Nanobody design against an actinomycete HxlR-type protein

The starting design was a 125-residue nanobody, modelled across a helical face and a neighbouring loop of an HTH hxlR-type domain-containing protein from Actinomycetes. All structures and outcomes here were computed rather than measured, with each effect judged by comparing predicted interfaces.

Target sequence: MTRSRAHDPNVCGVTAAIAVIDGKWKTGVLWLLESGPQRPGELRRKLPGLSEKVLTQALREMVEDGLVHREVHDVLPLKTVYSLTDFGRELSELLGPLSDWGHRRLERLAAS

Starting design: EVQLVESGGGVVQPGGSLRLSCAASGFDVEYSDLYWYRQAAGIERELIASIDTFAITLYVDSVKGRFTISRDNSENTMYLQMNSLRAEDTGLYYCAKYDMDGEGDDENPRDNRYWGQGTLVTVSS

This is the structural model for those sequences.
Amino acid sequence: MTRSRAHDPNVCGVTAAIAVIDGKWKTGVLWLLESGPQRPGELRRKLPGLSEKVLTQALREMVEDGLVHREVHDVLPLKTVYSLTDFGRELSELLGPLSDWGHRRLERLAAS
Amino acid sequence: EVQLVESGGGVVQPGGSLRLSCAASGFDVEYSDLYWYRQAAGIERELIASIDTFAITLYVDSVKGRFTISRDNSENTMYLQMNSLRAEDTGLYYCAKYDMDGEGDDENPRDNRYWGQGTLVTVSS
Repeated sequence: MTRSRAHDPNVCGVTAAIAVIDGKWKTGVLWLLESGPQRPGELRRKLPGLSEKVLTQALREMVEDGLVHREVHDVLPLKTVYSLTDFGRELSELLGPLSDWGHRRLERLAAS
Repeated sequence: EVQLVESGGGVVQPGGSLRLSCAASGFDVEYSDLYWYRQAAGIERELIASIDTFAITLYVDSVKGRFTISRDNSENTMYLQMNSLRAEDTGLYYCAKYDMDGEGDDENPRDNRYWGQGTLVTVSS
């Protein structure tokens, strides 16, 4: 019998996946980027209440986590566009069934 | 209200150095794409340097190795260190901020910028 470590959050796959979407805005950004590359202003307008600072921090973290790609021109001038990586798209697709479960939970709460 | 105020321009001899400052208010320089442009007499503004929110810097070939863009997040200020200045570097220097809420097509990046008023650099003997 191989003695496994207790559920260490850093080695548990489910916990690791949840960690990269932790926060109010990252799941929304993933959903919006499913339709294709978007500029930061487009994302901000589609997520009411999201400040430039908070969006920039979320995008920076999502790029560092390998979920989002920031398009940079080979030469000036810069046009900033964000898109899903292949890895980010895989995660986004897995969120669909989770979202369905979550909607059913919201229905249960509203019926109480 | 976003404001950008350039300073540090002046008259300098060829081979000299100047450091330009861009004091920002109404936003944090750390969380914005920022630019330096210059405009010589009779010419459209040209983008010469940028620093993005990932601290990646880009330069046009004519200033590479001579100019350095940087920012100080604690002072909310961007800088352009200009060394080995040449006569062709003479012009008005503008700092600019990416306008995340801009409505224009950003295939022309000038339409999606907040601008300072410029500081004059004159390189002459």

Numbering is sequential along each chain, not by an antibody scheme. In CDR1, binder Tyr31 lay against target Lys53, Thr56, Gln57 and Arg60, and binder Glu30 formed a salt bridge with that arginine. In CDR2, Asp52 paired with target Arg70, and binder Phe54 rested on target Arg60, Val63 and Arg70. In CDR3, Lys97, Asp101 and Asp106 paired with target Glu52, Arg44 and Arg39 respectively. Binder Leu47, Leu58 and Pro109 met the target loop at Leu76, Pro77 and Leu78. Each step below modified the template, meaning the best design up to that point.

The first step combined S50F and E107S, and predicted target engagement was comparable to the template's. In CDR2, Phe50 settled against target Leu78, which serine had only grazed, while Ser107 in CDR3 brushed target Pro77. Binder Leu47 and Leu58 lost other contacts with that loop, suggesting that the ring mostly redistributed packing. Neither change was kept.

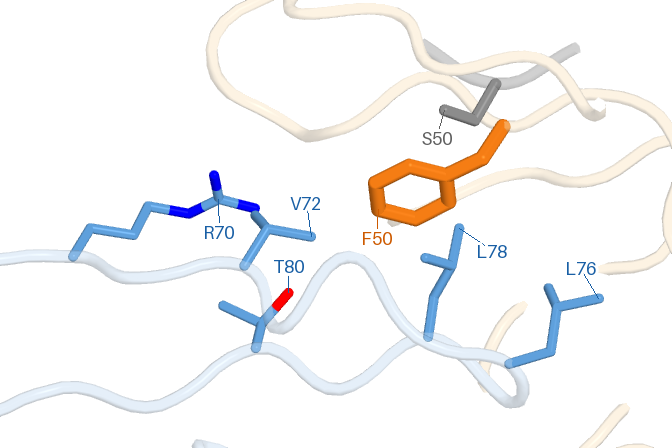
S50F near target Leu76 and Leu78, with the old side chain gray, the new one orange and target residues blue. Only one of the repeated predictions is pictured each time, with dashes for its possible hydrogen bonds; the text goes by what most predictions agree on, which may be fewer bonds.

Next came G104Y, which can be thought of as a predicted upgrade to binding. This CDR3 glycine had made no lasting contact, and tyrosine only skimmed target Arg39. So light a touch does not explain the gain, although replacing glycine may have restrained the loop. This design became the template.

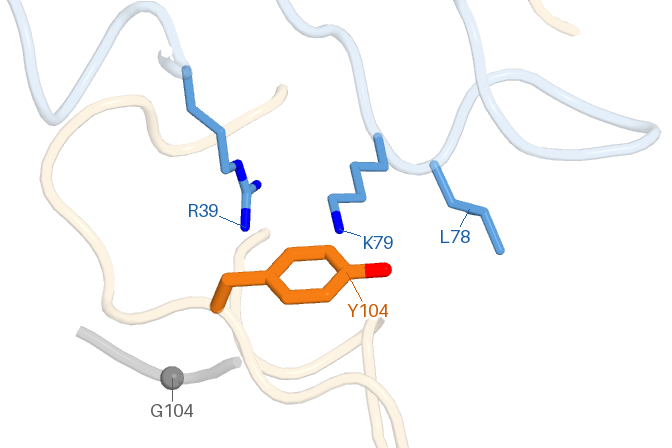
G104Y near target Arg39, Leu78 and Lys79.

Computationally, the binder carrying E30D, Y31D and D101S bound less favorably than the template. The shorter Asp30 lost the salt bridge to target Arg60, and binder Ser101 lost the one to target Arg44. Binder Asp31 paired with target Lys53 and Arg60 but covered less of the helix than tyrosine had. The new pairings apparently did not repay the losses, though no single change could be blamed, and all were dropped.

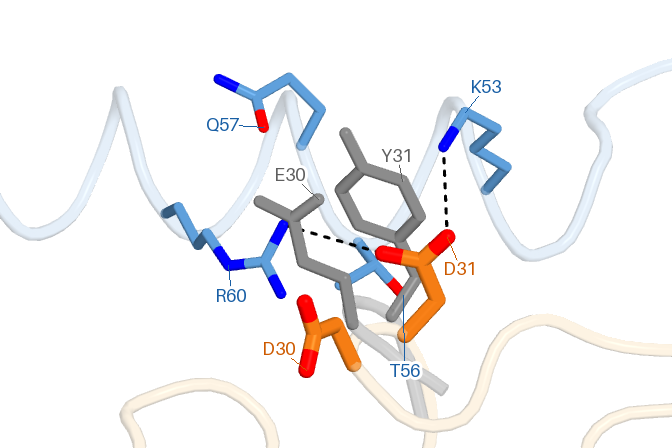
Y31D and E30D beside target Lys53, Thr56, Gln57 and Arg60.

With T53V and Y104G in place, the binder was predicted to bind much as before. In CDR2, Val53 preserved threonine's contact with target Thr56 and its backbone hydrogen bond to target Arg60, as suits a side chain of similar shape. Restoring Gly104 removed the light touch on target Arg39 at no evident cost, so valine may have compensated, or the tyrosine's benefit depended on context. The template kept Tyr104 and Thr53.

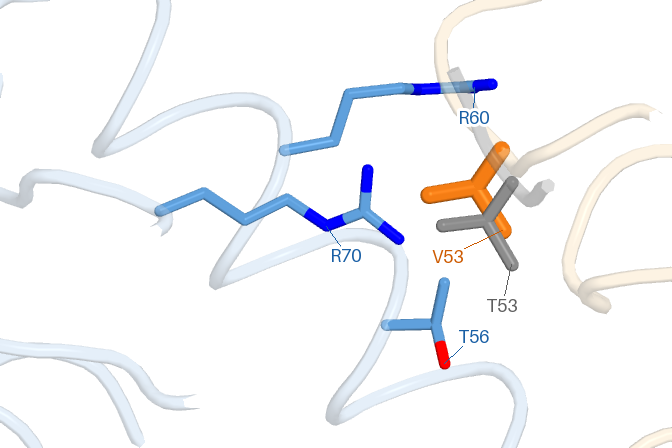
T53V beside target Thr56, Arg60 and Arg70.

The combination of Y35F and N112Y left modelled target engagement level with the template. In CDR1, Phe35 exchanged a glancing contact with target Pro77 for packing against target Leu78, while Tyr112 in CDR3 reached the proline that asparagine had missed. Aromatic rings suit this nonpolar loop, but the added contacts brought no advantage and the changes were set aside.

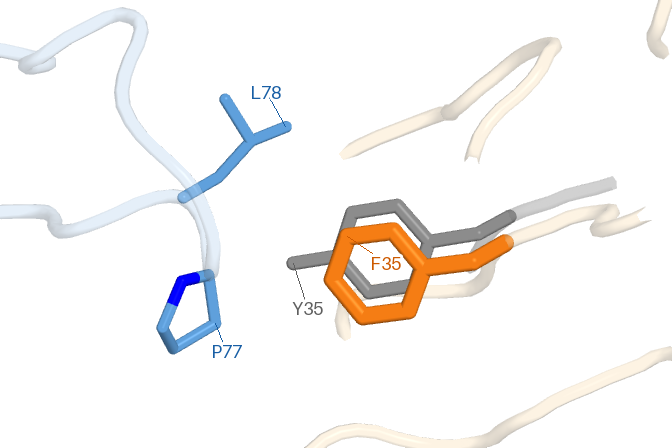
Y35F beside target Pro77 and Leu78.

P109V amounted to a neutral change for predicted binding. In this template, the CDR3 proline no longer held a steady contact with the target, and valine made none either, which probably explains the indifference. Proline stayed.

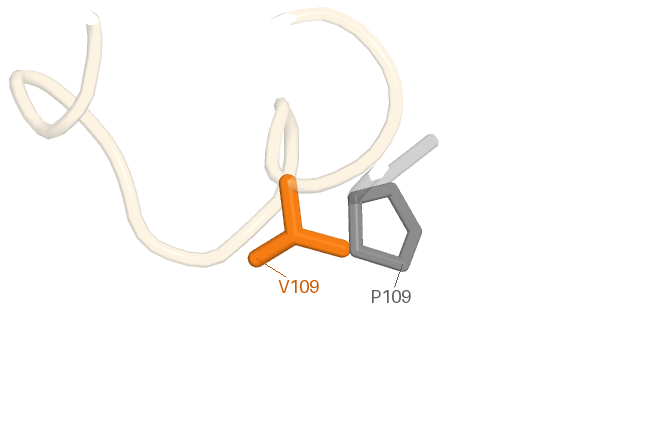
P109V, with the old binder laid onto the new pose and no target residue close enough to draw.

In the predictions, the binder carrying Y104L bound comparably to the template. Leucine leaned against target Arg45, whereas tyrosine had brushed target Arg39. An aromatic ring therefore seemed unnecessary at this CDR3 position at this stage, but leucine was not adopted.

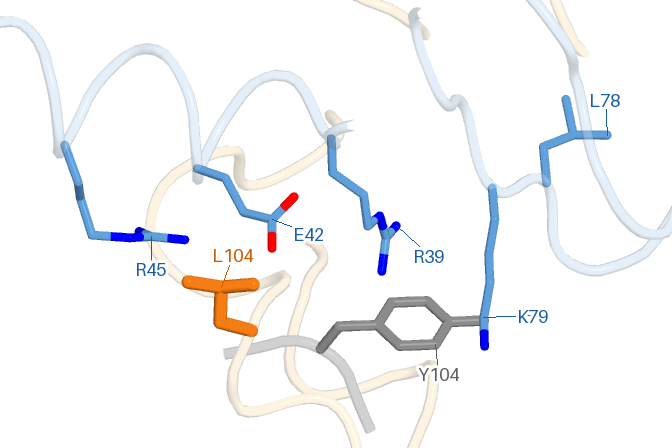
Y104L near target Arg39, Glu42 and Arg45.

After Y31Q, the binder was expected to bind the target less readily. Glutamine retained contact with target Lys53 and the backbone hydrogen bond to target Thr56, but gave up the ring's wider coverage of the helix and the hydrogen bond to target Gln57. Binder Glu30 also let go of target Arg60. A flexible polar side chain may have fitted this surface poorly, and the change was dropped.

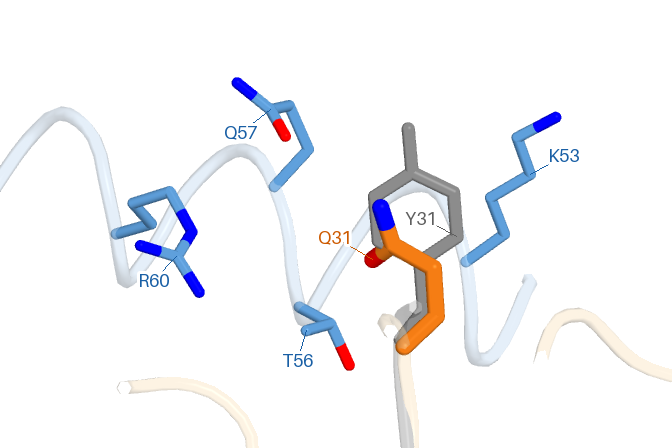
Y31Q beside target Lys53, Thr56, Gln57 and Arg60.

G102I had no clear effect on predicted target engagement. Neither glycine nor isoleucine at this CDR3 position engaged the target. Binder Arg71, in the framework, came near target Arg60, a potentially repulsive pairing that carried no evident penalty. The template was unchanged.

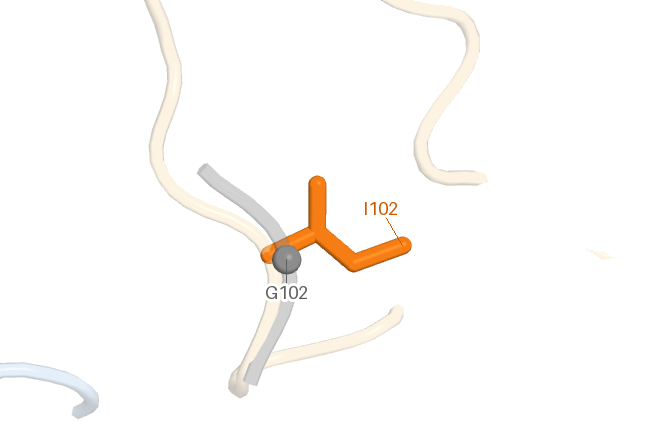
G102I, with no target residue close enough to draw.

L58F is best thought of as neutral for modelled binding. The CDR2 leucine had rested on target Leu76, whereas phenylalanine only grazed target Asp74. That nonpolar contact seemed dispensable, but the larger ring offered nothing in return and was not kept.

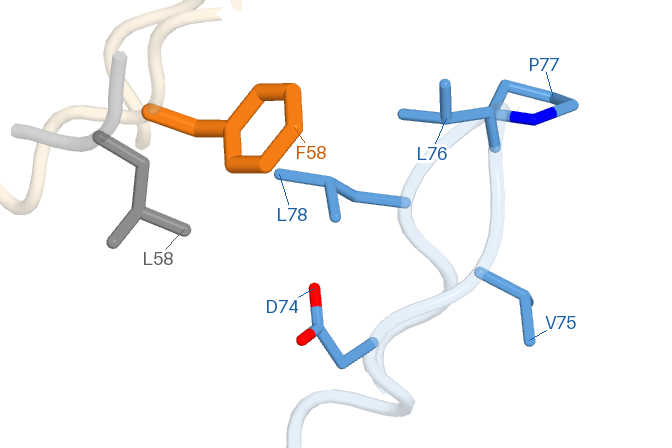
L58F beside the target loop from Asp74 to Leu78.

The binder carrying F27N, Y31R and L58V was computed to bind far less favorably than the template. No reliable pose emerged, so its contacts could not be read. Arg31 might have been repelled by target Lys53 and Arg60, and losing binder Phe27, which had no regular target contact, might have unsettled CDR1. Val58 also shortened a side chain that had met target Leu76. These possibilities could not be separated, and all three changes were discarded.

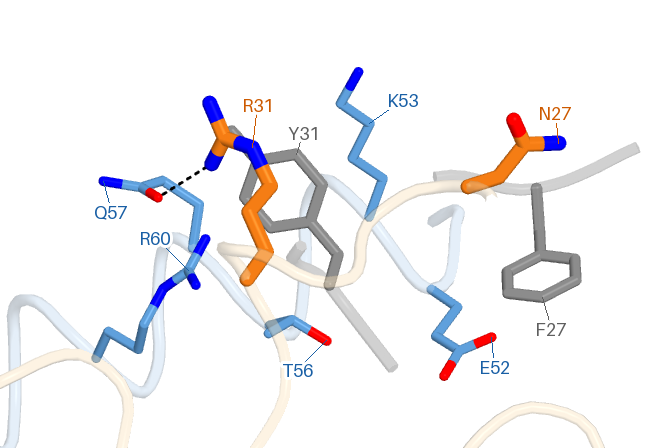
Y31R and F27N, shown with target Glu52, Lys53, Thr56, Gln57 and Arg60.

Given L58I and Y98D, the binder was predicted to bind about as readily as before. Ile58 preserved the nonpolar contact with target Leu76. In CDR3, Asp98 stayed in faint contact with target Glu52 but no longer touched target Arg39. Binder Tyr35 gained a hydrogen bond to the backbone of target Leu78, yet there was no net benefit and the template stood.

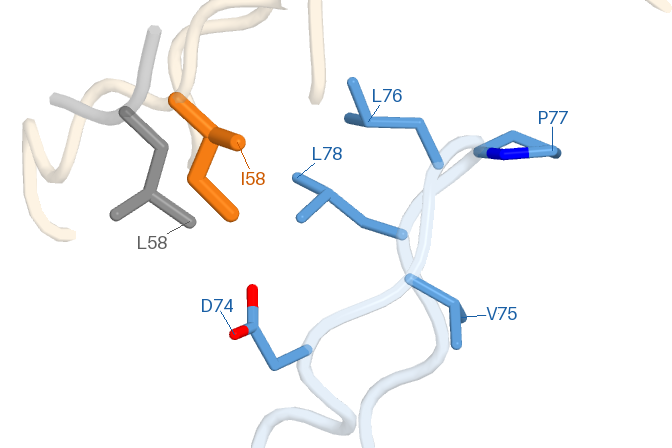
L58I beside target Val75, Leu76 and Pro77.

Together, S50L, L58I and G102I improved predicted target engagement relative to the template. Leu50 and Ile58 lightly touched target Val75, where their predecessors had met target Leu76, and binder Ile102 remained out of contact. Binder Tyr35 now both packed against target Leu78 and hydrogen-bonded to its backbone, suggesting that the target loop was better seated. Only S50L had not appeared in an earlier neutral step, but it was never tested alone. All three were carried forward.

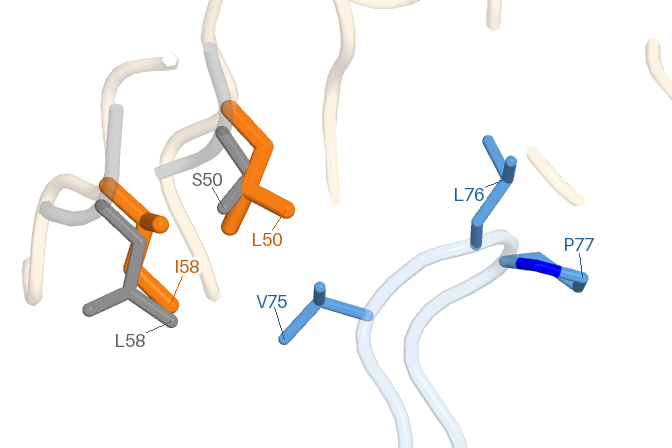
L58I and S50L beside target Val75, Leu76 and Pro77.

T53V, Y98R and E103D made a neutral set for predicted binding. Val53 stayed on target Thr56 and made a backbone hydrogen bond to target Arg60, while binder Asp103 preserved glutamate's salt bridge to target Arg39. Binder Arg98 only skimmed target Pro77, on which tyrosine had rested, and binder Tyr35 lost its hold on target Leu78. Gains and losses may have cancelled, and nothing was kept.

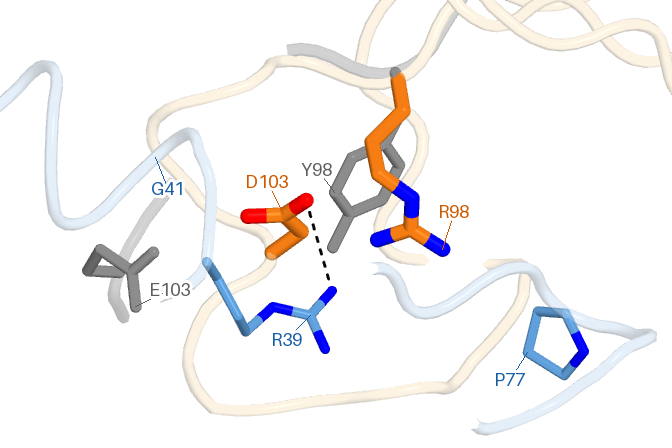
E103D and Y98R near target Arg39, Gly41 and Pro77, with the old binder laid onto the new pose.

Computationally, the binder carrying T53S and R113L bound more favorably than the template. Ser53 traded packing on target Thr56 for a backbone hydrogen bond to target Arg60. In CDR3, Leu113 lay against target Pro77, a nonpolar partner that arginine had not engaged. Binder Tyr104 now hydrogen-bonded to that proline's backbone, and binder Leu50 and Asp106 met target Leu78 and Lys79 respectively. A fuller grip on the loop plausibly outweighed the losses, which included a salt bridge from binder Asp28 to target Lys53. Both changes entered the template, their separate shares unknown.

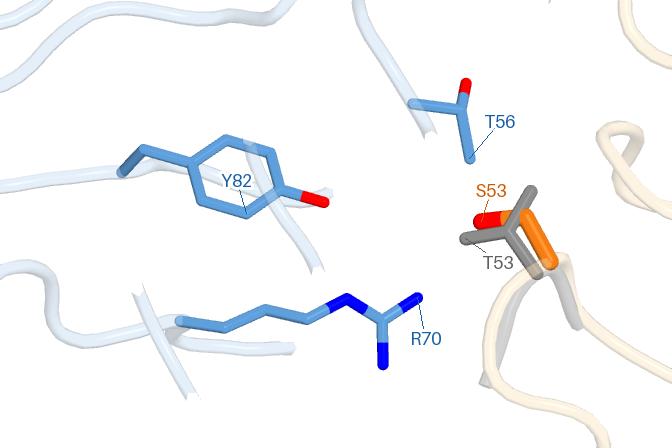
T53S near target Thr56, Arg70 and Tyr82.

With Y31G, the binder was expected to bind as before. The ring's packing vanished, but the backbone hydrogen bond to target Thr56 survived. Binder Glu30 switched from target Arg60 to target Lys53, which binder Asp28 also contacted, and binder Ser53 hydrogen-bonded to target Arg70. Glycine may have allowed a rearrangement that glutamine did not, or this later template may have been more forgiving. Tyrosine was retained.

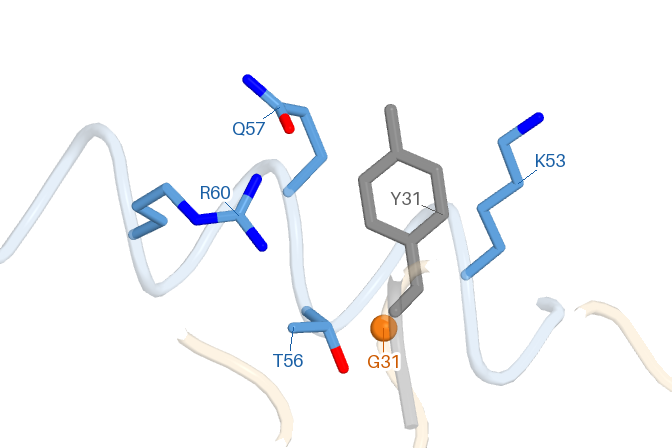
Y31G beside target Lys53, Thr56, Gln57 and Arg60.

Under A55D, Y98E and R110L, modelled target engagement was comparable to the template's. Positions 55 in CDR2 and 110 in CDR3 had no stable target contact before or after. Glu98 lost tyrosine's hydrogen bond to target Arg39 and formed no salt bridge despite its complementary charge. A new backbone hydrogen bond between binder Met100 and target Gly41 may have compensated. The changes were not adopted.

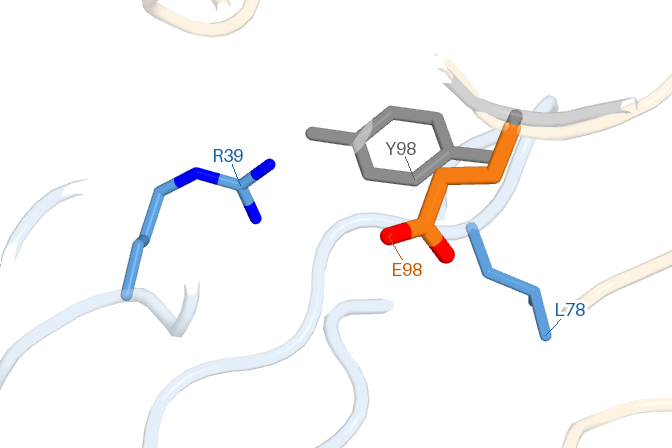
Y98E near target Arg39 and Leu78.

Y35I can be read as a predicted downgrade to binding. Tyrosine had rested on target Pro77 and hydrogen-bonded to the backbone of target Leu78, while isoleucine, shorter and without a hydroxyl, did neither. Binder Tyr104 and Leu113 also lost contacts with that proline, suggesting that Tyr35 supported a shared hold on the loop. It stayed in the template.

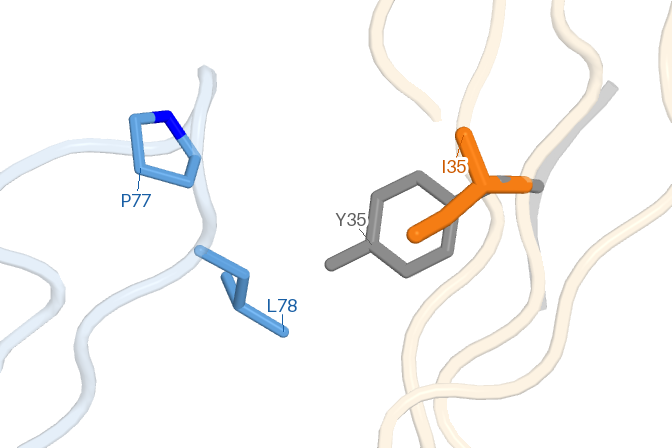
Y35I beside target Pro77 and Leu78.

The binder carrying Y31F, D33R and Y98F was predicted to bind less favorably than the template. Phe31 kept most of tyrosine's contacts, but Phe98 lost the hydrogen bond to target Arg39. In CDR1, Arg33 hydrogen-bonded to target Thr80 and the target Leu78 backbone, where aspartate had made only glancing contacts. Binder Tyr35 and Tyr104 lost their hydrogen bonds to the loop, and binder Leu113 left target Pro77. Arginine may have displaced that network, though its effect was not isolated. None of the changes was kept.

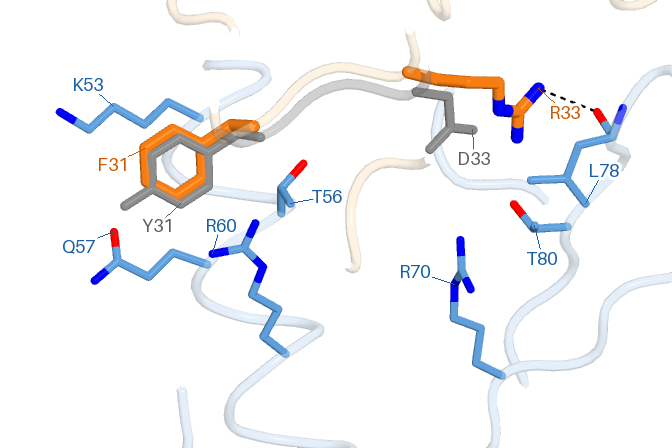
Y31F and D33R, shown with target Lys53, Thr56, Arg60, Arg70, Leu78 and Thr80.

The best design overall was the template that emerged from the T53S and R113L step. It carried S50L, T53S, L58I, G102I, G104Y and R113L, and was predicted to bind far better than the start, with a confidently modelled interface.

Final design: EVQLVESGGGVVQPGGSLRLSCAASGFDVEYSDLYWYRQAAGIERELIALIDSFAITIYVDSVKGRFTISRDNSENTMYLQMNSLRAEDTGLYYCAKYDMDIEYDDENPRDNLYWGQGTLVTVSS

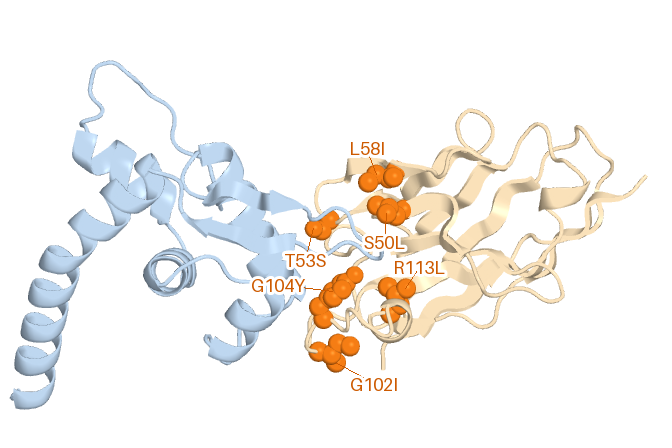
The final complex, with the target pale blue, the binder pale orange and side chains that differ from the start as orange spheres.

For this target, the predictions favor nonpolar packing and hydrogen bonds to the backbone along its Leu76 to Leu78 loop. Binder Leu47, Leu50 and Leu113 supplied packing, while Tyr35 and Tyr104 supplied both. Position 35 appears to want an aromatic ring, since phenylalanine was tolerated in an early pair of changes and isoleucine was not tolerated later.

Elsewhere they favor complementary charges, with binder Glu30, Asp52, Asp101 and Asp106 facing target Arg60, Arg70, Arg44 and Lys79 respectively, and binder Lys97 facing target Glu52. Binder Phe54 and Met100 provided bulky nonpolar cover on the helices, although these two, like Asp52, Lys97 and Asp106, were never varied. Tyrosine is the best-supported choice at binder position 31, with glycine tolerated in the final template. The predictions argue against glutamine there and, less certainly, against charged residues. They also discourage removing acidic partners from the target's arginines, or adding loop contacts that displace those of binder Tyr35, Tyr104 and Leu113.